Engineer: Which surface of the Methylovulum integrase does this antibody Fv cover?

The target sequence is: MSILADEIRRLAHRYVRKGGKAHRRKQVQKLLLFVAWVETQEPVGHPARLGKRHVIGFWRAHDGLSDKTRYGYWLALCVLWGWLDKPGKPPRPFLRG

The starting VH and VL sequences are: VH: EVQLQQSGAELVRPGASVKLSCTASGFTYTSDVMHWVKQRPEQGLEWIGRIYLKSGDARYAPKFQDKATITADTSSNTAYLQLSSLTSEDTAVYYCTRPVFINLGLFVYWGQGTTLTVSS VL: DIQMTQTTSSLSASLGDRVTISCRASQDVFGLLNWYQQKPDGTVKLLIYYASNLQSGVPSRFSGSGSGTDYSLTISNLEQEDIATYFCQQFSGSPPTFGGGTKVEIK

Computed backbone of the complex, before any changes:
């Protein structure tokens, strides 16, 4: 339901190609859920405007997810950071051990 | 709890315009977006567009770009759907709906629907 | 636009039957597919989100499954209150789109 979702699908095209690995498809799902959440907070017109504050906000809003689940989101966000040519890695979630 | 209350049924003539309303109450700070959906028996459900209530930023599906105008009154938590140059194709039930903050992008809250009849 | 197709527009079943409703997307929706129930009075309720997650307050006889382009909703033990029209909806792409609906009736 967002311009961001369409851009994520476009960026993901080669990453998941038809018949691609289930793991990569699950990562794209997490990215689509992430951007859907961002757009419930504010209108972001382009993925380049996604940043650390959106990731930190996501962790705070989803503190009920398990450590394993949040780590899965973090790995997907690392993929997105690479697609967007952002320096470093996205902020990590709180891990309890 | 979030409730979405829509304005009453409308009977209008072709060529006129109509403005439907949807007022939110009981919502938390986390969801500031209102969506509009059209339902006809043979066409099913169609997404019209959305508006951010605080900013007034509205987006439309391409087929509704020249038919619909979505506006908001932030002081009353009300969104409006204005439909112009009405034809029989605009006869439908119109729903407002909002996503839940925690359940990313899901239409959890629905208004009761407003029936619009366009008749000569 | 991603087209959502529910090829069965209407079905009749007996109380207690297992009912399965199908939904096919024109493109991969990555499991971002929801199911809604619309009662005869027009009331709309979310049943299943992200293909298989049961919404709070929804009876456990409802379940969802599928991946990629093919999804289904199952009612394991049809009850009188389940008379309704069921719609699938994707939000993987813009705009969000709905299937044409499947009306469930008691025969």
């Amino acid at each position: 339901m967002s311009i961001l979702a369409d851009e994520i699908r476009r960026l993901a095209h080669r990453y998941v190609r038809k018949g691609g690995k289930a793991h990569r498809r699950k990562q794209v799902q997490k990215l689509l859920l992430f951007v859907a959440w961002v757009e419930t907070q504010e209108p972001v017109g382009h993925p380049a405007r996604l940043g650390k504050r959106h990731v930190i906000g996501f962790w705070r809003a989803h503190d009920g997810l398990s450590d394993k689940t949040r780590y899965g989101y973090w790995l997907a966000l690392c993929v997105l950071w690479g697609w967007l040519d952002k320096p470093g890695k996205p902020p990590r979630p709180f891990l309890r051990g | 709890e979030v409730q979405l209350q829509q304005s009453g049924a409308e009977l209008v003539r072709p060529g006129a315009s109509v403005k439907l309303s949807c007022t939110a109450s009981g919502f938390t700070y986390t969801s500031d977006v209102m969506h509009w959906v059209k339902q006809r028996p043979e066409q099913g459900l169609e997404w019209i567009g959305r508006i951010y209530l605080k900013s007034g930023d509205a987006r439309y599906a391409p087929k509704f770009q020249d038919k619909a105008t979505i506006t908001a009154d932030t002081s009353s938590n009300t969104a409006y759907l204005q439909l112009s140059s009405l034809t029989s194709e605009d006869t439908a039930v119109y729903y407002c709906t909002r996503p839940v903050f925690i359940n990313l992008g899901l239409f959890v809250y629905w208004g009761q629907g407003t029936t619009l009849t366009v008749s000569s | 636009d991603i087209q959502m197709t529910q090829t069965t527009s209407s079905l009749s079943a007996s109380l207690g039957d297992r009912v399965t409703i199908s939904c096919r997307a024109s493109q991969d929706v990555f499991g971002l597919l929801n199911w809604y129930q619309q009662k005869p009075d027009g009331t709309v309720k979310l049943l299943i989100y992200y293909a298989s997650n049961l919404q709070s307050g929804v009876p456990s006889r409802f379940s969802g499954s599928g991946s990629g382009t093919d999804y289904s909703l199952t009612i394991s033990n049809l009850e009188q209150e389940d008379i309704a029209t069921y719609f699938c909806q994707q939000f993987s792409g813009s705009p969000p789109t709905f299937g044409g609906g499947t009306k469930v009736e008691i025969k």

Analyst: It covers a mostly helical face. Target L32, L33, A36 and W37 form a hydrophobic patch, bordered by charged D6, R9, R25 and E39, with M1 and the loop around P43 alongside. Numbering is sequential along each chain, and binder residues always carry VH or VL. None of these binders has been made or assayed, so all structures and binding effects are predictions.

Engineer: The starting design is the current lead. What do VH D57F and VL G93L do?

Analyst: The pair is computed to be unfavorable. VH D57 in CDR-H2 grazes target P43, whereas phenylalanine finds no lasting partner. In CDR-L3, VL L93 only brushes target S2, A5, D6 and R9, and elsewhere VH L104 loses target W37. Both changes seem to add hydrophobic surface without burying it.

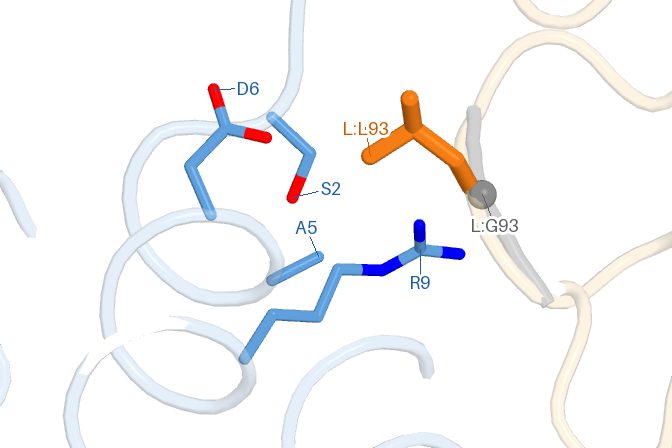
VL G93L is shown by target S2, A5, D6 and R9, with the old residue gray, the new orange and the target's blue. The close-ups each come from a single predicted structure, whose polar contacts are dashed; the text follows the consensus of the predictions, so the two can differ.

Engineer: What about VL Q89H with VL G93D?

Analyst: That is computed to be strongly unfavorable, with no reliable placement of the binder. VL Q89 has no lasting target contact, while VL G93 lies near target D6 and R9. Aspartate might repel D6, or histidine might disturb the base of CDR-L3.

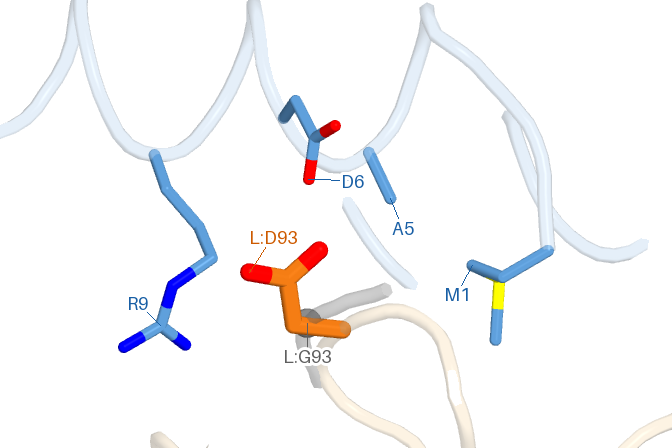
VL G93D appears beside target M1, A5, D6 and R9.

Engineer: And VH R50K with VL F30T?

Analyst: This trial also comes out as strongly unfavorable, and the binding geometry is uncertain. VH R50 forms a salt bridge with target E39 and hydrogen-bonds to the M1 backbone. VL F30 in CDR-L1 rests against target V16, R25, V28, Q29 and L32. Lysine keeps the charge with less reach, and threonine is probably too small to cover that patch.

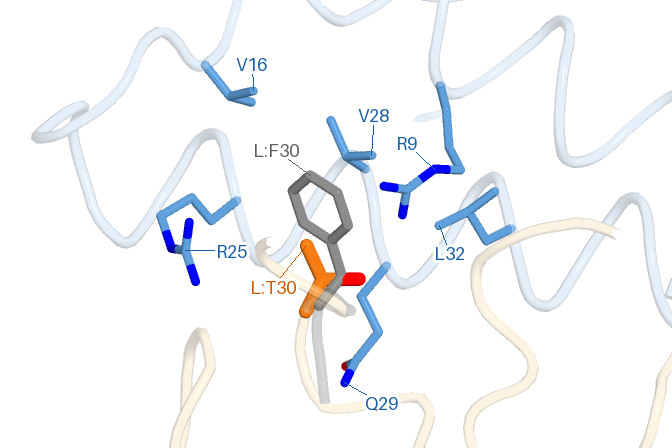
VL F30T is shown against target V16, R25, V28, Q29 and L32.

Engineer: How do VH D32E and VL G93R fare?

Analyst: They are computed to be unfavorable. VL R93 gains a salt bridge to target D6, while VH E32 in CDR-H1 loses aspartate's light contact with target T40. The contacts don't readily explain the result, though an exposed salt bridge may not repay the cost of displacing water.

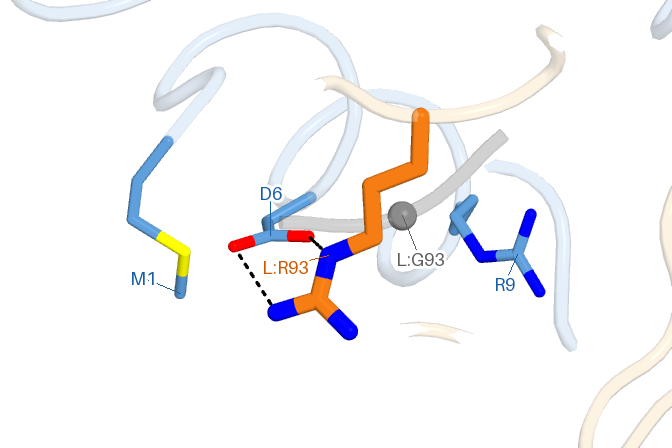
VL G93R is drawn with target M1, D6 and R9.

Engineer: What happens with VH S31R and VH Y52R?

Analyst: The predicted effect is neutral, so the current lead stays. VH R31 skims target T40, as serine does. VH R52 keeps tyrosine's hydrogen bond to the target E39 backbone but loses its packing against E39, E42 and P43. Positive charge near those glutamates may compensate.

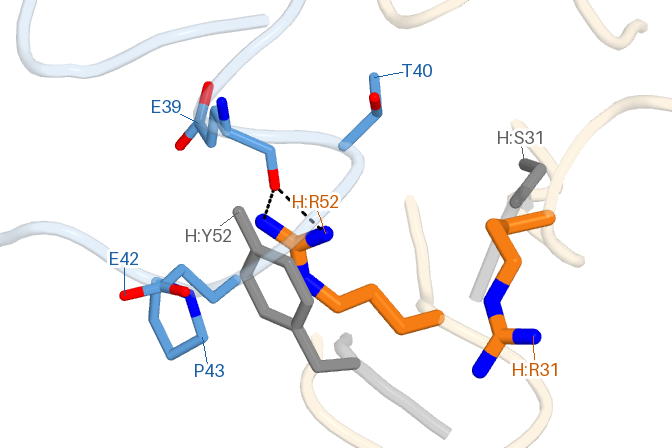
VH Y52R and VH S31R appear with target E39, T40, E42 and P43.

Engineer: Suppose the changes are VH R50F and VL L32H.

Analyst: Together they are computed to be highly unfavorable, and no dependable complex emerges. Phenylalanine cannot reproduce the polar bonds of VH R50. VL L32 in CDR-L1 nestles against target Q29, L32 and L33, a largely nonpolar spot that probably suits histidine less well.

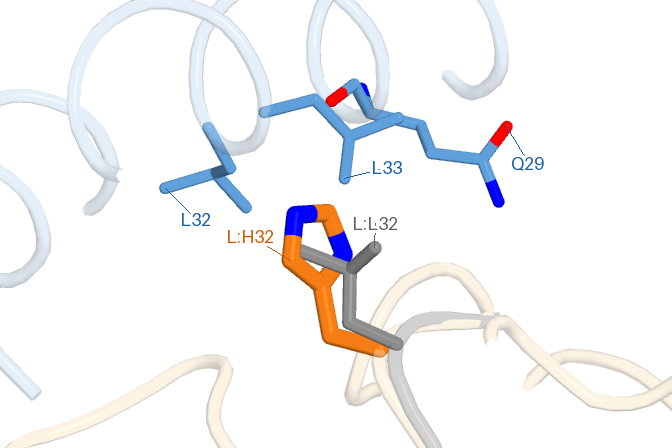
VL L32H is shown beside target Q29, L32 and L33.

Engineer: What about VL L32Y with VL Y50L?

Analyst: The prediction is strongly unfavorable, with the binder's position unresolved. Both original side chains lean on target L33, VL Y50 reaching it from CDR-L2. Swapping them preserves the overall composition, which suggests that the shape at each position matters.

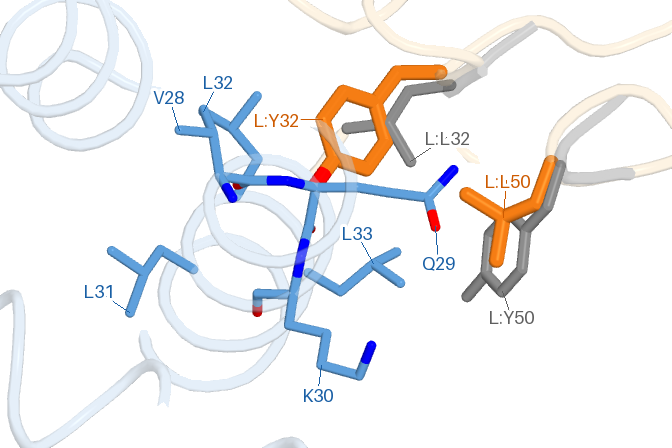
VL L32Y and VL Y50L are drawn along target V28 through L33.

Engineer: And VH G105L with VL D28A?

Analyst: These are computed to be very unfavorable, leaving no trustworthy arrangement. Alanine cannot form the salt bridge that VL D28 in CDR-L1 makes with target R25. VH G105 in CDR-H3 lightly meets target M1, A36 and T40, and leucine could alter that loop's path. Either change may be responsible.

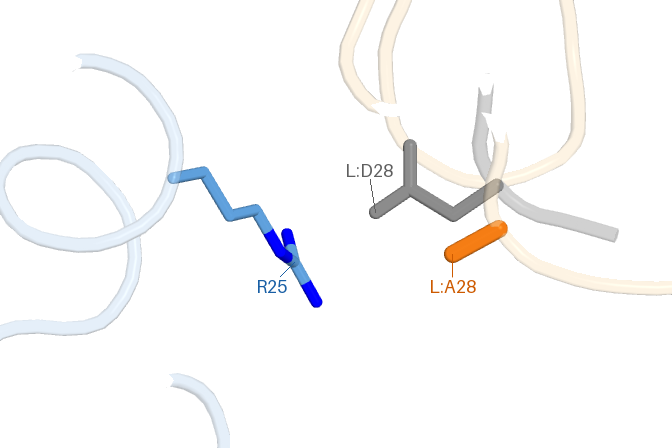
VL D28A appears next to target R25.

Engineer: How does VH T30I with VL L32E compare?

Analyst: It is predicted to be strongly unfavorable, and the docking is uncertain. VH T30 has no stable contact here, so suspicion falls on VL E32, which would put a charge where leucine meets target L32 and L33.

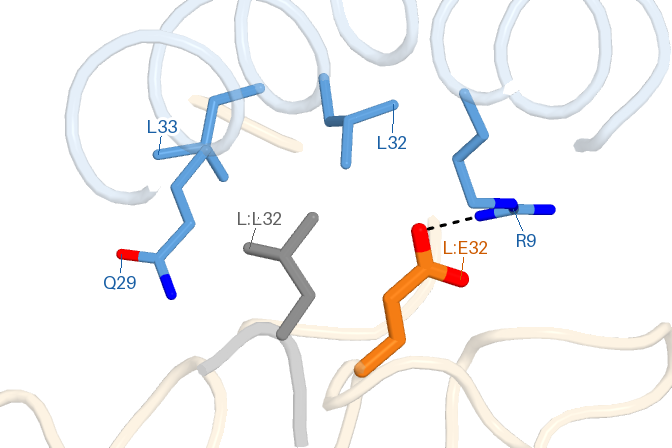
VL L32E is shown with target R9, Q29, L32 and L33.

Engineer: What of VH G105Y and VL F91E?

Analyst: A large unfavorable effect is computed, without a settled binding mode. VL F91 in CDR-L3 covers target L33 and A36, which offer glutamate no charge partner. The bulk of VH Y105 may contribute too.

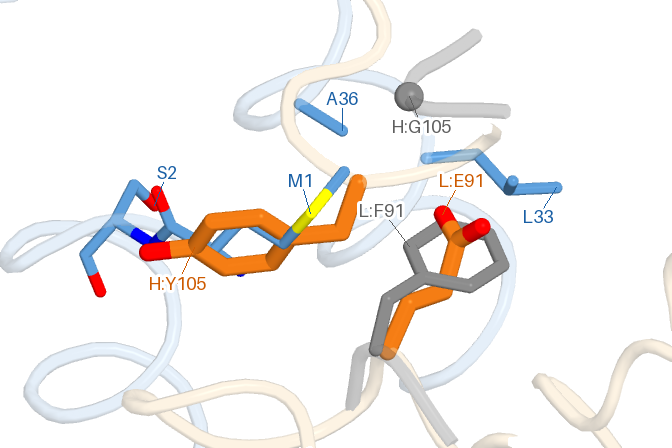
VL F91E and VH G105Y appear with target M1, S2, L33 and A36.

Engineer: And VH T30Q with VL F30D?

Analyst: That pair is computed to be strongly unfavorable, and its contacts cannot be assigned reliably. Since VH T30 holds nothing steadily, the likelier cause is replacing the broad ring of VL F30 with a small acid. Nearby target R25 apparently cannot make up for it.

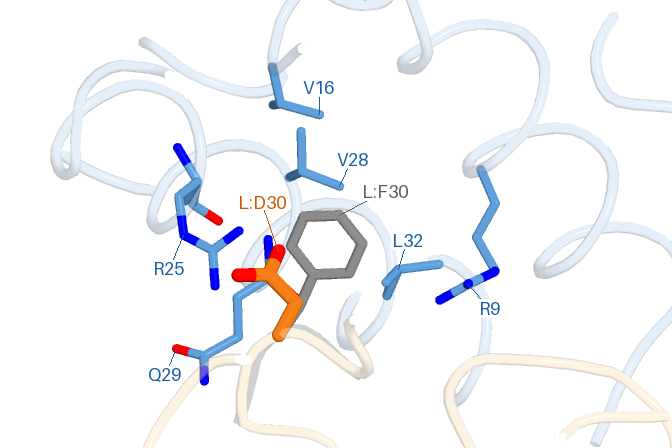
VL F30D is drawn against target V16, R25, V28, Q29 and L32.

Engineer: Within CDR-H3, what do VH I102V and VH G105P do?

Analyst: They come out as highly unfavorable. Both lose their predecessors' glancing contacts, VH I102's with target A61 and H62, and VH G105's with M1, A36 and T40. VH R59 gains a hydrogen bond to the target M1 backbone and VH N103 settles against T40, but VH Y52 loses its bond to target E39 and VH L104 leaves W37. Proline's restricted backbone may be reshaping the loop.

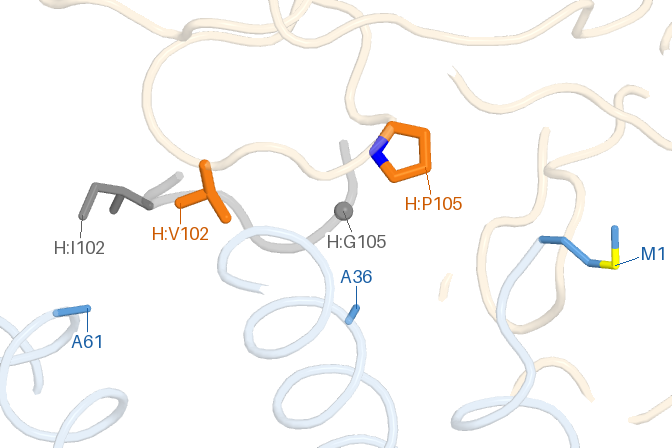
VH I102V and VH G105P are shown near target M1, A36 and A61.

Engineer: What about VL D28T with VL F91I?

Analyst: This is computed to be very unfavorable, with no convincing fit. Threonine lacks the charge that pairs with target R25. Isoleucine remains hydrophobic, but its branched shape may cover target L33 and A36 less well than a flat ring.

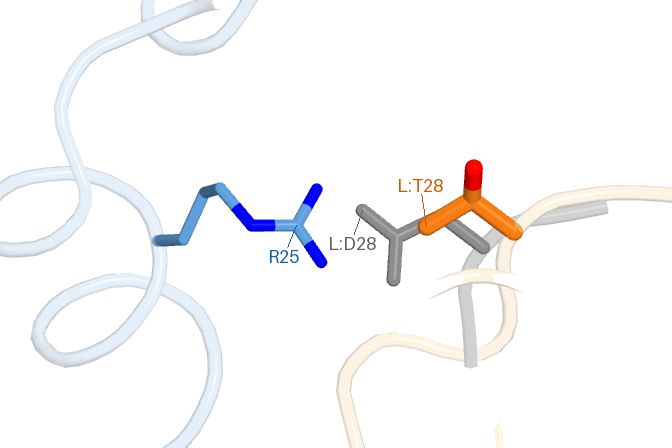
VL D28T is drawn beside target R25.

Engineer: And VH R59L with VL S92R?

Analyst: The modelled effect is strongly unfavorable, and the orientation is unclear. VH R59 only skims target I3 and P43, whereas VL S92 in CDR-L3 hydrogen-bonds to target R9. Putting a second arginine there plausibly brings crowding and repulsion.

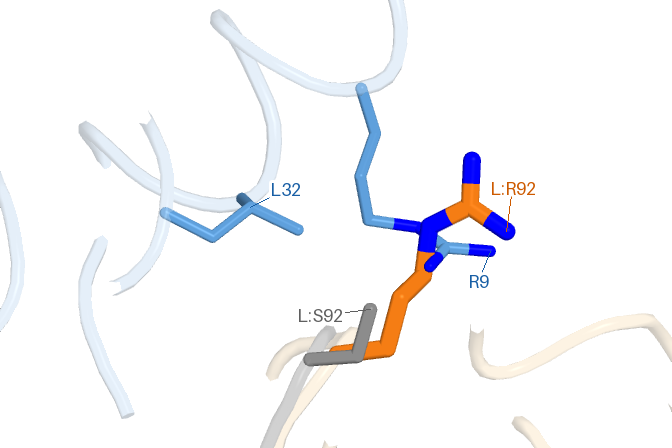
VL S92R appears with target R9 and L32.

Engineer: How do VL D28W and VL Q89K turn out?

Analyst: They are computed to be strongly unfavorable. VL W28 keeps the backbone hydrogen bond to target R9 but trades the R25 salt bridge for packing. VH I102 gains packing against target H62, as does VH L104 against T40. The lost charge pair may outweigh those gains, or VL K89, which makes no lasting target contact, may unsettle the Fv itself.

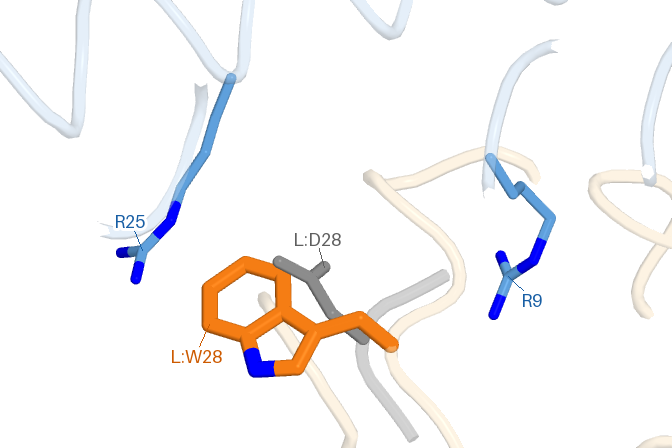
VL D28W is shown with target R9 and R25.

Engineer: What about VH D32N with VH L104M?

Analyst: This pair is computed to be favorable and becomes the current lead. VH N32 loses aspartate's faint contact with target T40, and VH M104 merely brushes A36, whereas leucine lies against target L33 and W37. Those contacts don't explain the gain. Removing a negative charge near target E39 and E42 might help, but neither change is tested alone.

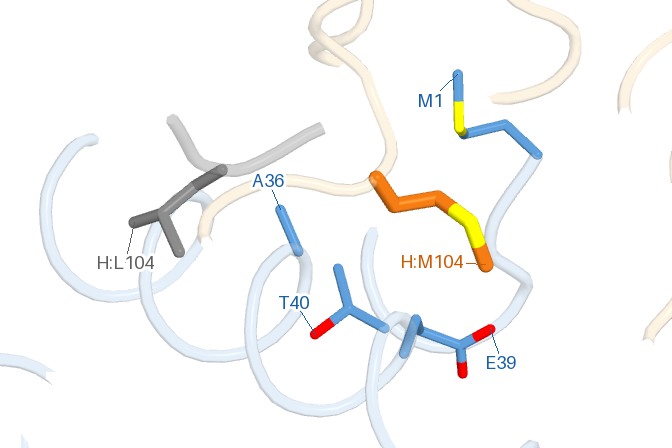
VH L104M is drawn with target M1, A36, E39 and T40.

Engineer: From that lead, what do VH M104L and VH G105K do?

Analyst: They are computed to be favorable and are carried forward with VH N32. The restored VH L104 occupies a different site, among target F58, H62, L65 and Y73, and its backbone hydrogen-bonds to H62. VH T30 and VH N32 gain hydrogen bonds with target Q41, VH F101 trades target A61 for A36, and VH R50 loses its E39 salt bridge. VH K105 has no stable contact, whereas glycine grazes target M1, so it may act by redirecting the loop.

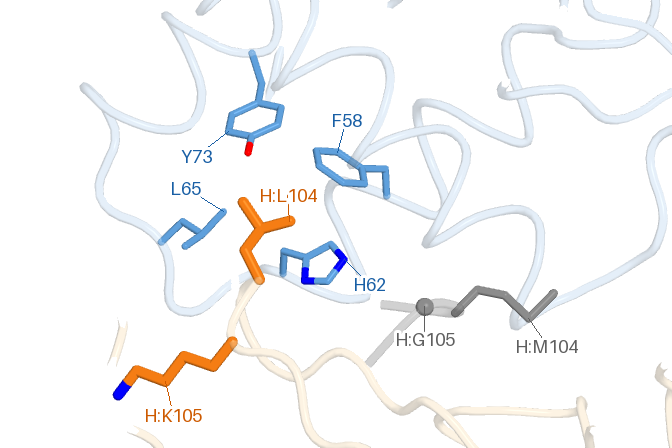
VH M104L and VH G105K appear with target F58, H62, L65 and Y73.

Engineer: Which design is best overall?

Analyst: This one, which differs from the start by VH D32N and VH G105K and is computed to be far more favorable.

Its sequences are: VH: EVQLQQSGAELVRPGASVKLSCTASGFTYTSNVMHWVKQRPEQGLEWIGRIYLKSGDARYAPKFQDKATITADTSSNTAYLQLSSLTSEDTAVYYCTRPVFINLKLFVYWGQGTTLTVSS VL: DIQMTQTTSSLSASLGDRVTISCRASQDVFGLLNWYQQKPDGTVKLLIYYASNLQSGVPSRFSGSGSGTDYSLTISNLEQEDIATYFCQQFSGSPPTFGGGTKVEIK

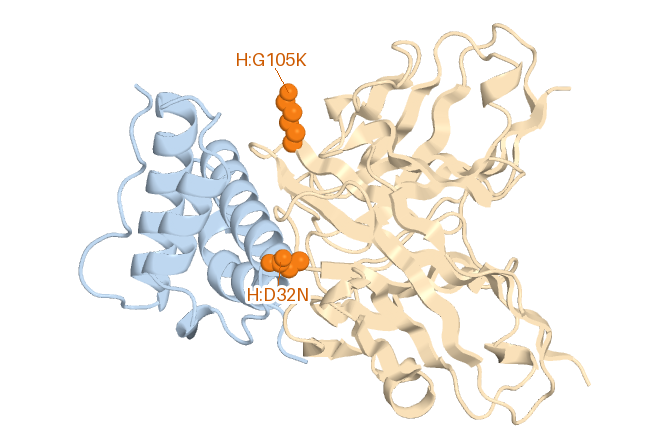
The final complex shows the target in pale blue and the binder in pale orange, with VH D32N and VH G105K as orange spheres.

Engineer: So what does this target want from a binder?

Analyst: The predictions favor hydrophobic cover from target V28 to A36, supplied by aromatic VL F30, VL Y50 and VL F91 and aliphatic VL L32. At the rim they favor acidic VL D28 facing target R25, and neutral hydrogen-bonding VL Q27 and VL S92 facing R9.

On the VH side, they favor aromatic VH Y52 by target E39 and P43, neutral polar VH N32 at T40 and Q41, and VH F101 over A36 and W37. Hydrophobic VH L104 fits among target F58, L65 and Y73, with VH K105 next to it.

They argue against shrinking VL F30, putting acids on the hydrophobic patch, removing the charge of VL D28, or enlarging VL S92 or VL G93. Because every trial pairs two changes, each preference at a single position remains an inference.